Mutational analysis of a nanobody designed against acylphosphatase

The target was an acylphosphatase from Bacillaceae.

Target sequence: MVRLHITVSGNVQGVGYRYFAQMKASQFGITGWVRNLSEGGVEIVAVGDRENLEQFMDSLREGNPFSKVTDISFVELEDTEPFHSFKIKY

Starting nanobody, numbered sequentially along the chain: QVQLQESGGGLVQPGSSLRLSCAASGFSFEGYYMHWVRQAPGKGPEWVSIIKSLTGTANYATSVKGRFSISRDNPSKTLYLQMNSLRPEDSAVYYCARGAPGFSSSESWGGLDYRGQGTQVTVSS

Folding the sequences together gives this model.
Amino acid sequence: MVRLHITVSGNVQGVGYRYFAQMKASQFGITGWVRNLSEGGVEIVAVGDRENLEQFMDSLREGNPFSKVTDISFVELEDTEPFHSFKIKY
Amino acid sequence: QVQLQESGGGLVQPGSSLRLSCAASGFSFEGYYMHWVRQAPGKGPEWVSIIKSLTGTANYATSVKGRFSISRDNPSKTLYLQMNSLRPEDSAVYYCARGAPGFSSSESWGGLDYRGQGTQVTVSS
């Protein structure tokens, strides 16, 4: 189990990206949350197996059809306890 | 600004080894797949290898598989290529390259958005 704090930059707000992230998290068994940042971009906390997180990250890099991802970064966090689900935060 | 700086090239004899390094700055290195590509004089560019960001899983062109090894050190933001059993046909300028977002799983040339100035590797008898 690994816990990541992820930041995604680009044209990723108002284009369905948070729902896209939620659907991909469900697909790869990832728990956590996603929210829009006030400065633009999205913030994600994701917990899952390292291989599943790599696949999740691949999906985040590609984005959905209306999005354009220009940068992605992450930091591994110490607490790896999973969330109940993967939720959109407001 | 994204910057990639290759080093470690040189003139060596066939059968020798070299280790190339690529120092990265100006971006979150750990979040990107990284590649090596090479270009010999008078030829088009040739993809050599890719390494994934989180797992470090690697893949290679068939021409170098078994002889070359790609690795990365995310804390130091450095990419490496260990080249063993070098042959004259490996002579080229070697570039490290960043995998663009939107192409993260691709091994295609269309998925590379930045590269360095390159380091010359010359293998001659």

All structures and binding outcomes described here were computational predictions, and none was measured experimentally.

(1) The first candidate combined Y33K in CDR1 with S53D in CDR2. Tyr33 had rested against target Asp58 and Arg61, hydrogen-bonding to the former, while Ser53 had hydrogen-bonded to target Glu54 and Arg61. The pair made for a far worse predicted binder. No reliable binding mode emerged. Plausibly, lysine could not replace the ring's packing, or aspartate was repelled by target Glu54.

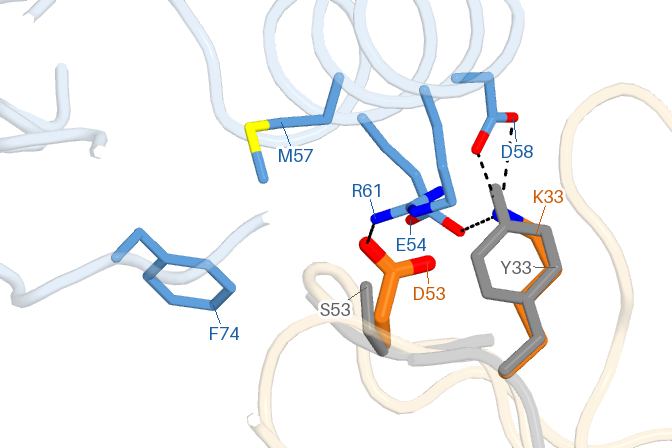
Y33K and S53D beside target Glu54, Asp58 and Arg61, with old side chains in gray, new ones in orange and target residues in blue. Each close-up shows one of several predicted models, with close polar atoms joined by dashes; only those that persist from model to model count as bonds in the text.

(2) L54D in CDR2 was paired with G102I in CDR3. Leu54 had nestled among target Leu4, Arg50, Leu53, Glu54 and Phe74, and Gly102 had shared a backbone hydrogen bond with target Arg61. Following these mutations, the modelled complex showed severely impaired binding. The nanobody could not be placed with confidence. Burying a charge in a partly hydrophobic pocket was probably costly, although a branched residue at 102 may also have distorted CDR3.

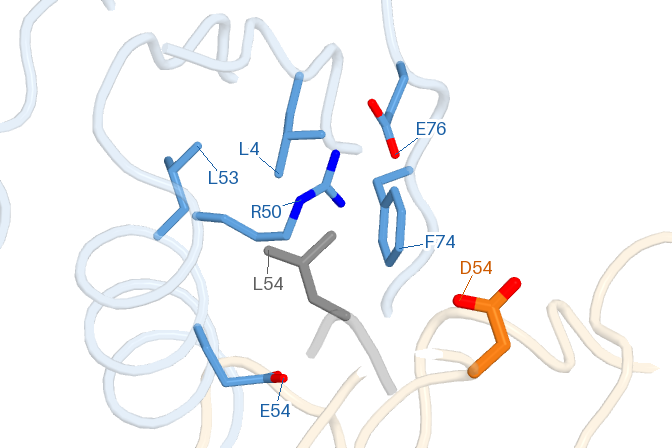
L54D, overlaid on the earlier pose, among target Leu4, Arg50, Leu53, Glu54 and Phe74.

(3) L54K and G102E replaced the same pocket-filling leucine and the same glycine beside target Arg61. They were predicted to weaken binding greatly. Again the complex had no dependable arrangement. The result was consistent with a pocket that disfavored either charge, but both candidates had also lost the small, flexible Gly102.

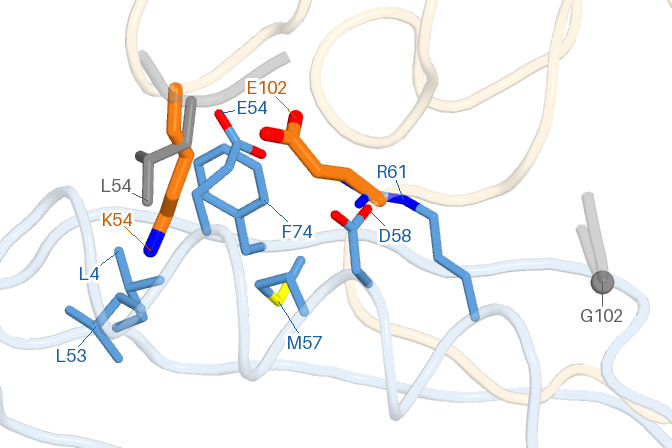
L54K and G102E, overlaid on the earlier pose, near target Leu4, Glu54, Arg61 and Phe74.

(4) The next candidate carried T55S in CDR2 and S105R in CDR3. Thr55 had contacted target Arg50, Glu51 and Glu54, hydrogen-bonding to the last, and Ser105 had hydrogen-bonded to target Asp58. Following the mutations, computed binding was reduced. Ser55 kept the hydrogen bonds but no longer reached target Arg50 or Glu51, while Arg105 formed a salt bridge with target Asp58. Losing threonine's methyl group may have cost more than the new ion pair returned.

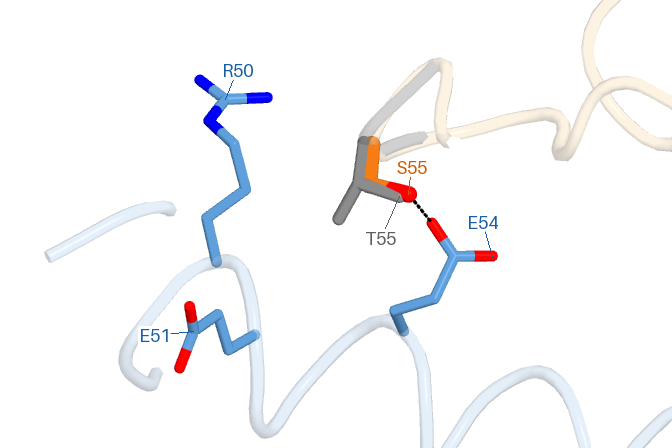
T55S beside target Arg50, Glu51 and Glu54.

(5) E30N altered a CDR1 glutamate that had lain against Phe74, on a strand of the target. The variant's predicted grip was tighter than before, and it replaced the starting design as the incumbent. Asn30 retained the packing and added a hydrogen bond to the backbone of target Phe74, although binder Pro101 lost contact with target Thr70. A neutral amide, able to donate hydrogen bonds, probably suited this strand better than a carboxylate.

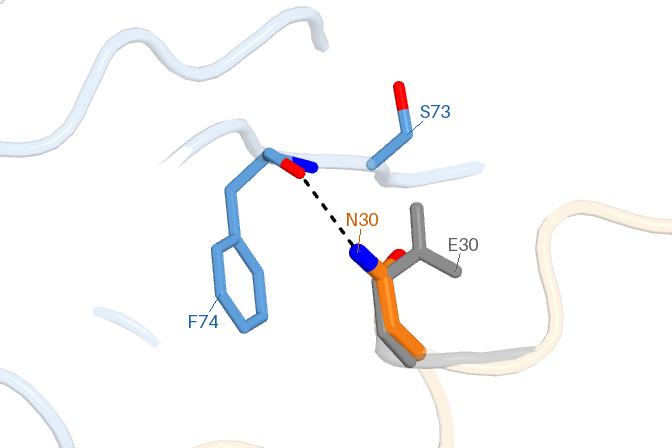
E30N beside target Ser73 and Phe74.

(6) P101V and G102D changed adjacent CDR3 residues, of which Pro101 had touched target Val69 and Gly102 had bonded to the backbone of target Arg61. Together they seemed to hurt predicted binding. Val101 only grazed target Arg61 and Glu62, and Asp102 found no lasting partner. Because proline and glycine both have unusual backbone preferences, their replacement may have reshaped the loop.

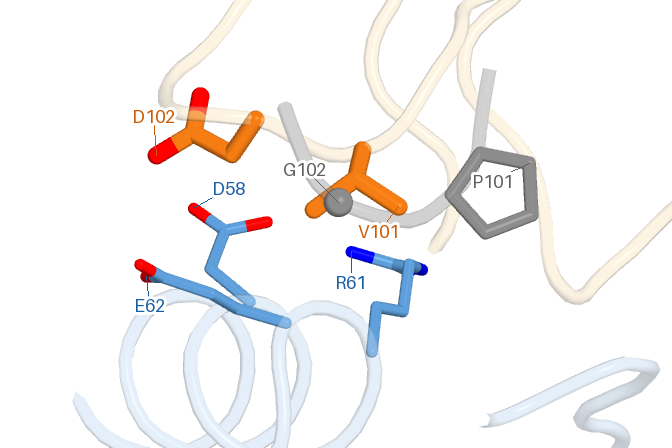
P101V and G102D near target Asp58, Arg61 and Glu62, with the previous binder overlaid on the new pose.

(7) N30D replaced the asparagine that touched target Phe74 and hydrogen-bonded to its backbone. It made for a worse binder in the model. Asp30 preserved the packing but lost the bond, while binder Tyr33 gained a hydrogen bond to target Arg61. Since aspartate closely matches asparagine in shape, the likely cause was the added charge or the missing donor.

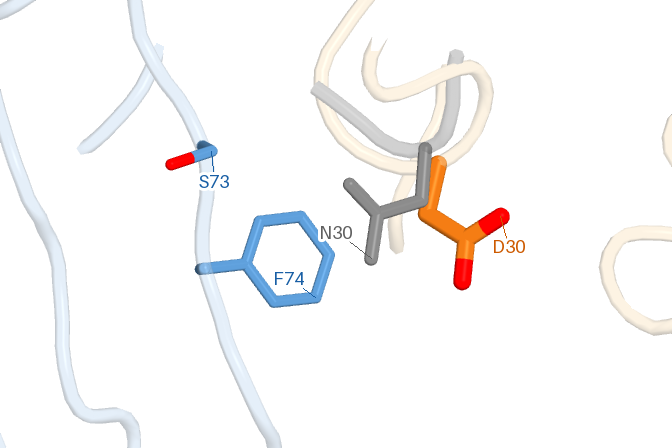
N30D beside target Ser73 and Phe74.

(8) S28M and Y32L both lay in CDR1. Ser28 had touched target Ser73, and Tyr32 had leaned on target Asp71, hydrogen-bonding to it and to the backbone of target Thr70. The resulting complex showed impaired predicted binding. Met28 contacted target Asp71 and Ser73 and bonded to the former through its backbone, but Leu32 made only glancing contacts, and binder Tyr33 parted from target Glu54. The loss of Tyr32's ring and hydroxyl probably outweighed any gain at 28.

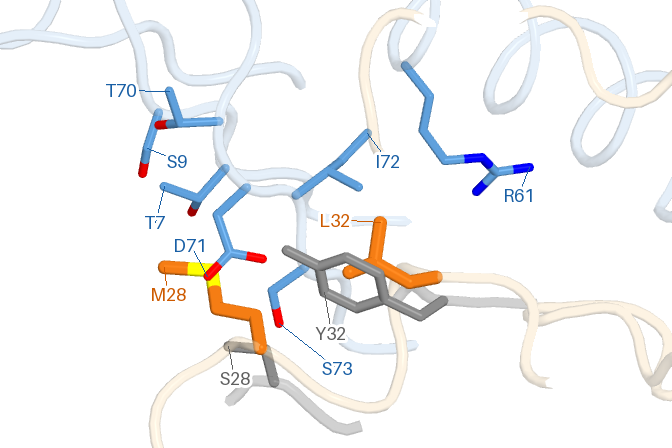
S28M and Y32L near target Arg61, Thr70, Asp71, Ile72 and Ser73.

(9) S104G removed a CDR3 side chain that had rested against target Asp58. It left predicted binding essentially unchanged, and the incumbent was retained. Gly104 made no persistent contact, suggesting that the serine had contributed little.

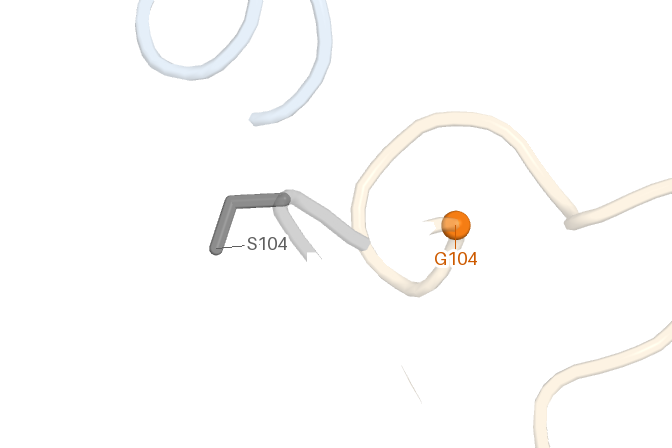
S104G, with the previous binder overlaid on the new pose and no target residue near enough to draw.

(10) S104P placed a proline at the same site beside target Asp58. Following this mutation, computed binding was largely unaltered, and the incumbent again stood. Pro104 brushed target Glu62, and binder Tyr33 lost its contact with target Glu54. Tolerance of both a flexible and a rigid residue implied that position 104 was permissive.

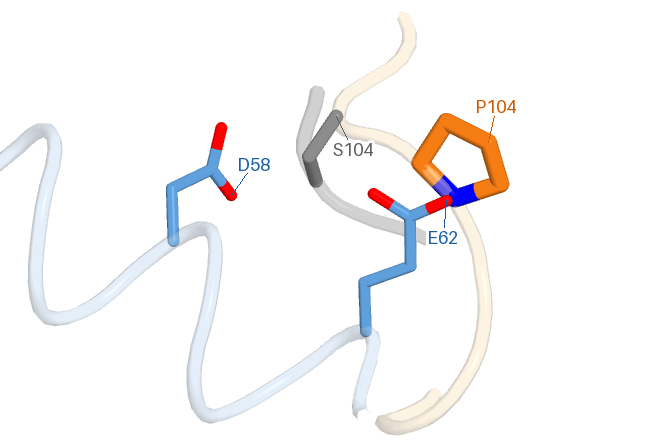
S104P near target Asp58 and Glu62.

(11) P101L was combined with W109G in CDR3. Pro101 had touched only Val69 of the target, and Trp109 had no consistent contact with it. The variant's modelled grip was much tighter than before, and it became the incumbent. Leu101 spread across target Arg61, Val69, Thr70 and Asp71, whereas Gly109 remained unengaged. Leucine's wider packing, spanning helix and strand, was a plausible explanation, although this candidate alone could not separate the two mutations.

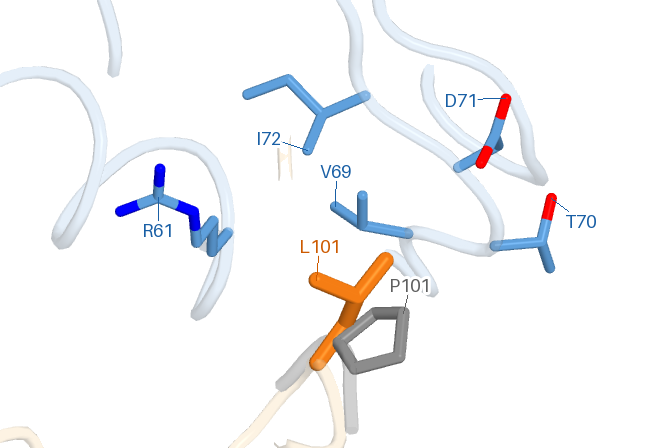
P101L among target Arg61, Val69, Thr70 and Asp71.

(12) N30M and T55Y replaced the asparagine bonded to target Phe74 and the threonine seated against target Arg50, Glu51 and Glu54. The combination appeared to hurt predicted binding severely. No trustworthy pose was obtained. Methionine lacks asparagine's hydrogen-bonding amide, and tyrosine may have been too bulky beside the target helix, so either could have been responsible.

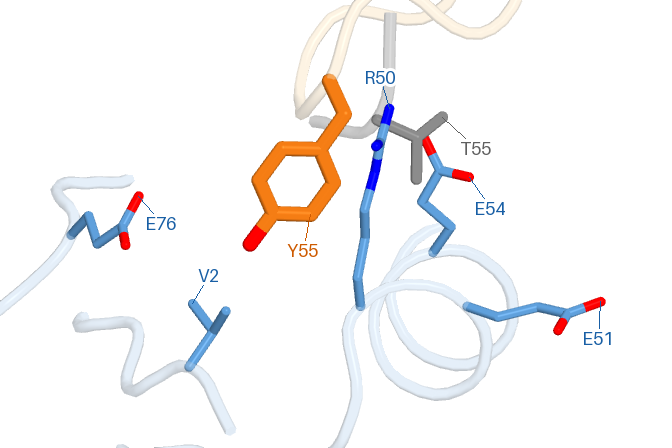
T55Y near target Arg50, Glu51 and Glu54.

(13) A100K and L112I changed two CDR3 residues that had no stable contact with the target. They made for a better predicted binder, and both were carried forward in the new incumbent. Neither new side chain engaged the target, and the backbone hydrogen bond between binder Gly102 and target Arg61 disappeared. The contacts therefore did not explain the gain.

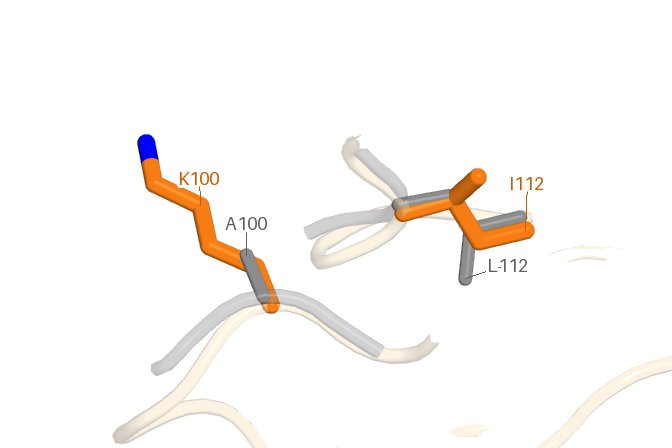
A100K and L112I, with no target residue near enough to draw.

(14) Y33F and S53G each removed a hydroxyl. Tyr33 had lain across target Glu54, Asp58 and Arg61 and hydrogen-bonded to Asp58, while Ser53 had bonded to target Glu54 and Arg61. Following the mutations, the complex showed greatly impaired computed binding. Both replacements merely skimmed the target, and packing was also lost between binder Tyr32 and target Asp71 and between binder Leu54 and target Arg50. One or both hydroxyls probably helped to seat the nanobody on the charged helix.

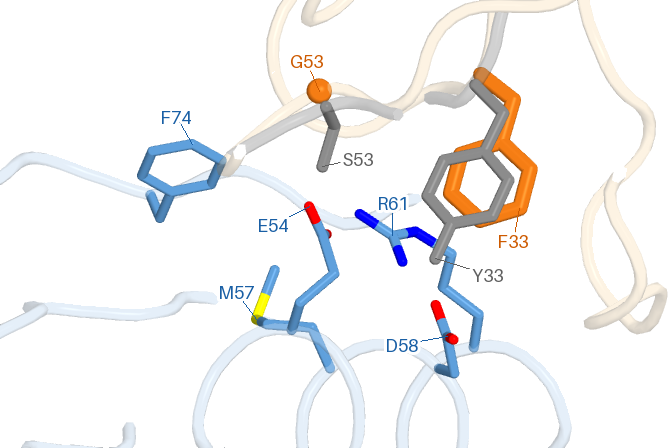
Y33F and S53G near target Glu54, Asp58, Arg61 and Phe74.

(15) N30S shortened the residue that lay against target Phe74 and bonded to its backbone. The mutation weakened predicted binding. Ser30 nevertheless kept both interactions, so the contacts did not account for the decline. A hydrogen bond alone was apparently insufficient to reproduce asparagine's advantage.

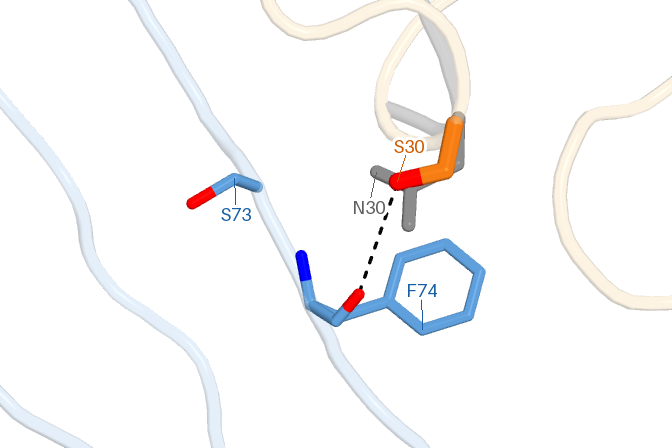
N30S beside target Ser73 and Phe74.

(16) Y32K was tested with G56K in CDR2. Tyr32 had hydrogen-bonded to target Thr70 and Asp71 and rested on the latter, while Gly56 had scarcely reached target Glu54. Predicted binding was sharply reduced. Lys32 formed a salt bridge with target Asp71, and Lys56 remained marginal. As with the earlier leucine, the replacement seemed unable to supply tyrosine's combination of packing and hydrogen bonding, though losing glycine at 56 may also have strained CDR2.

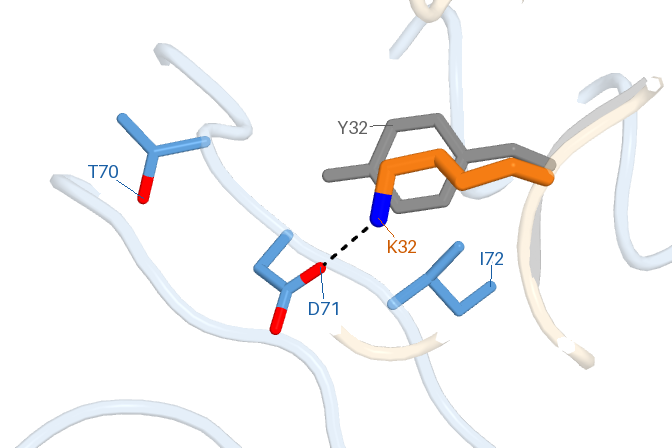
Y32K beside target Thr70, Asp71 and Ile72.

(17) G109W restored the original tryptophan where glycine had made no regular target contact. The variant's expected grip was neither appreciably tighter nor looser, and the incumbent kept Gly109. Trp109 likewise failed to engage the target. This reversion suggested that P101L had supplied the large gain in candidate 11.

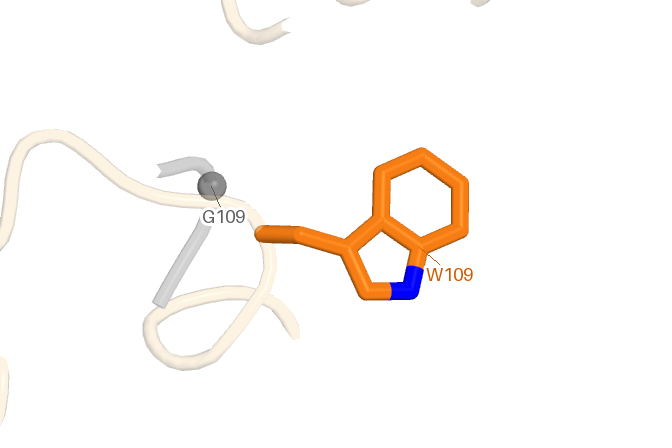
G109W, with no target residue near enough to draw.

(18) L101H replaced the leucine that spanned target Arg61, Val69, Thr70 and Asp71. It seemed to hurt modelled binding badly. His101 only brushed target Glu62. Elsewhere, binder Tyr32 exchanged target Asp71 for Arg61 and Ile72, binder Tyr33 lost its packing against target Asp58, and binder Ser28 gained a backbone hydrogen bond to target Asp71. The flat, polar ring probably fitted the leucine's site poorly, with effects that spread into CDR1.

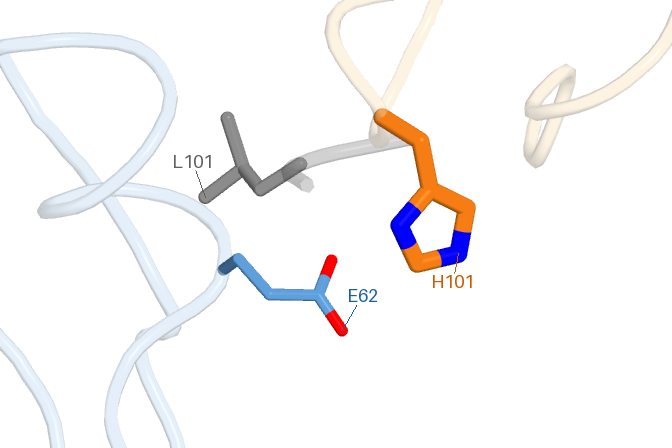
L101H near target Glu62, with the previous binder overlaid on the new pose.

(19) S28K and G31Q enlarged two CDR1 residues. Ser28 had hydrogen-bonded to target Asp71 and touched target Ser73, and the backbone of Gly31 had bonded to target Arg61. The mutations made for a far worse predicted binder. No convincing placement was found. A side chain at 31 may have crowded the interface or bent the loop, but an effect of Lys28 could not be excluded.

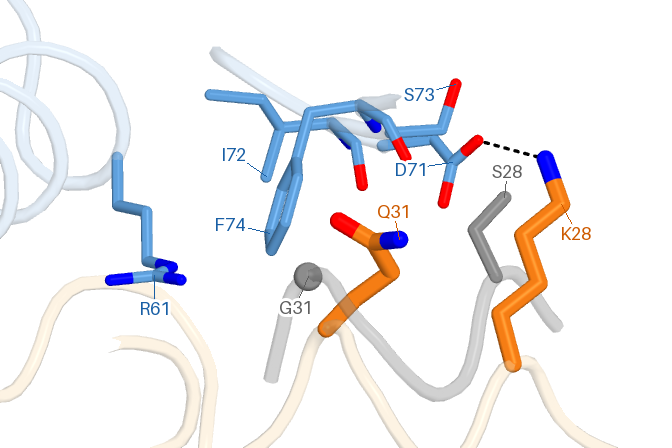
S28K and G31Q near target Arg61, Asp71, Ser73 and Phe74.

The best design overall was candidate 13, which carried E30N, A100K, P101L, W109G and L112I. Its interface was modelled with confidence, and it was predicted to bind far better than the starting nanobody.

Final sequence: QVQLQESGGGLVQPGSSLRLSCAASGFSFNGYYMHWVRQAPGKGPEWVSIIKSLTGTANYATSVKGRFSISRDNPSKTLYLQMNSLRPEDSAVYYCARGKLGFSSSESGGGIDYRGQGTQVTVSS

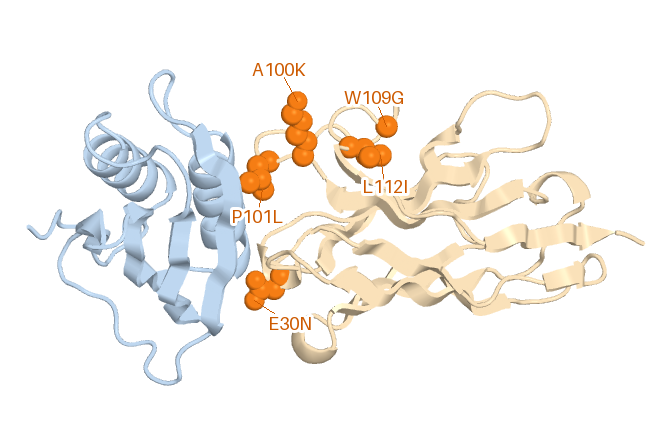
The whole final complex, with the target in pale blue, the binder in pale orange and side chains that differ from the start as orange spheres.

Taken together, the predictions favored a binder that engaged both the target helix from Arg50 to Glu62 and the target strand from Val69 to Phe74. The clearest preferences, supported by single mutations, were for an aliphatic leucine at binder position 101, between target Arg61 and the strand, and a neutral asparagine at binder position 30, against target Phe74. Paired mutations suggested keeping the nanobody's tyrosines at 32 and 33 for packing and hydrogen bonding, a small hydroxyl at 53, a hydrophobic leucine at 54, threonine at 55, and glycines at 31 and 102. Binder Lys100 and Ile112 were favored jointly for reasons that remained unclear, whereas positions 104 and 109 tolerated the residues tried.

The predictions disfavored acidic residues or serine at binder position 30, histidine at 101, and candidates that put a charge at 54 or stripped the hydroxyls from 33 and 53. Although the target surface was rich in acidic residues, neither candidate that gained a salt bridge to it improved predicted binding, which suggested that close packing and well-placed neutral hydrogen-bonding groups suited this site better than added charge pairs.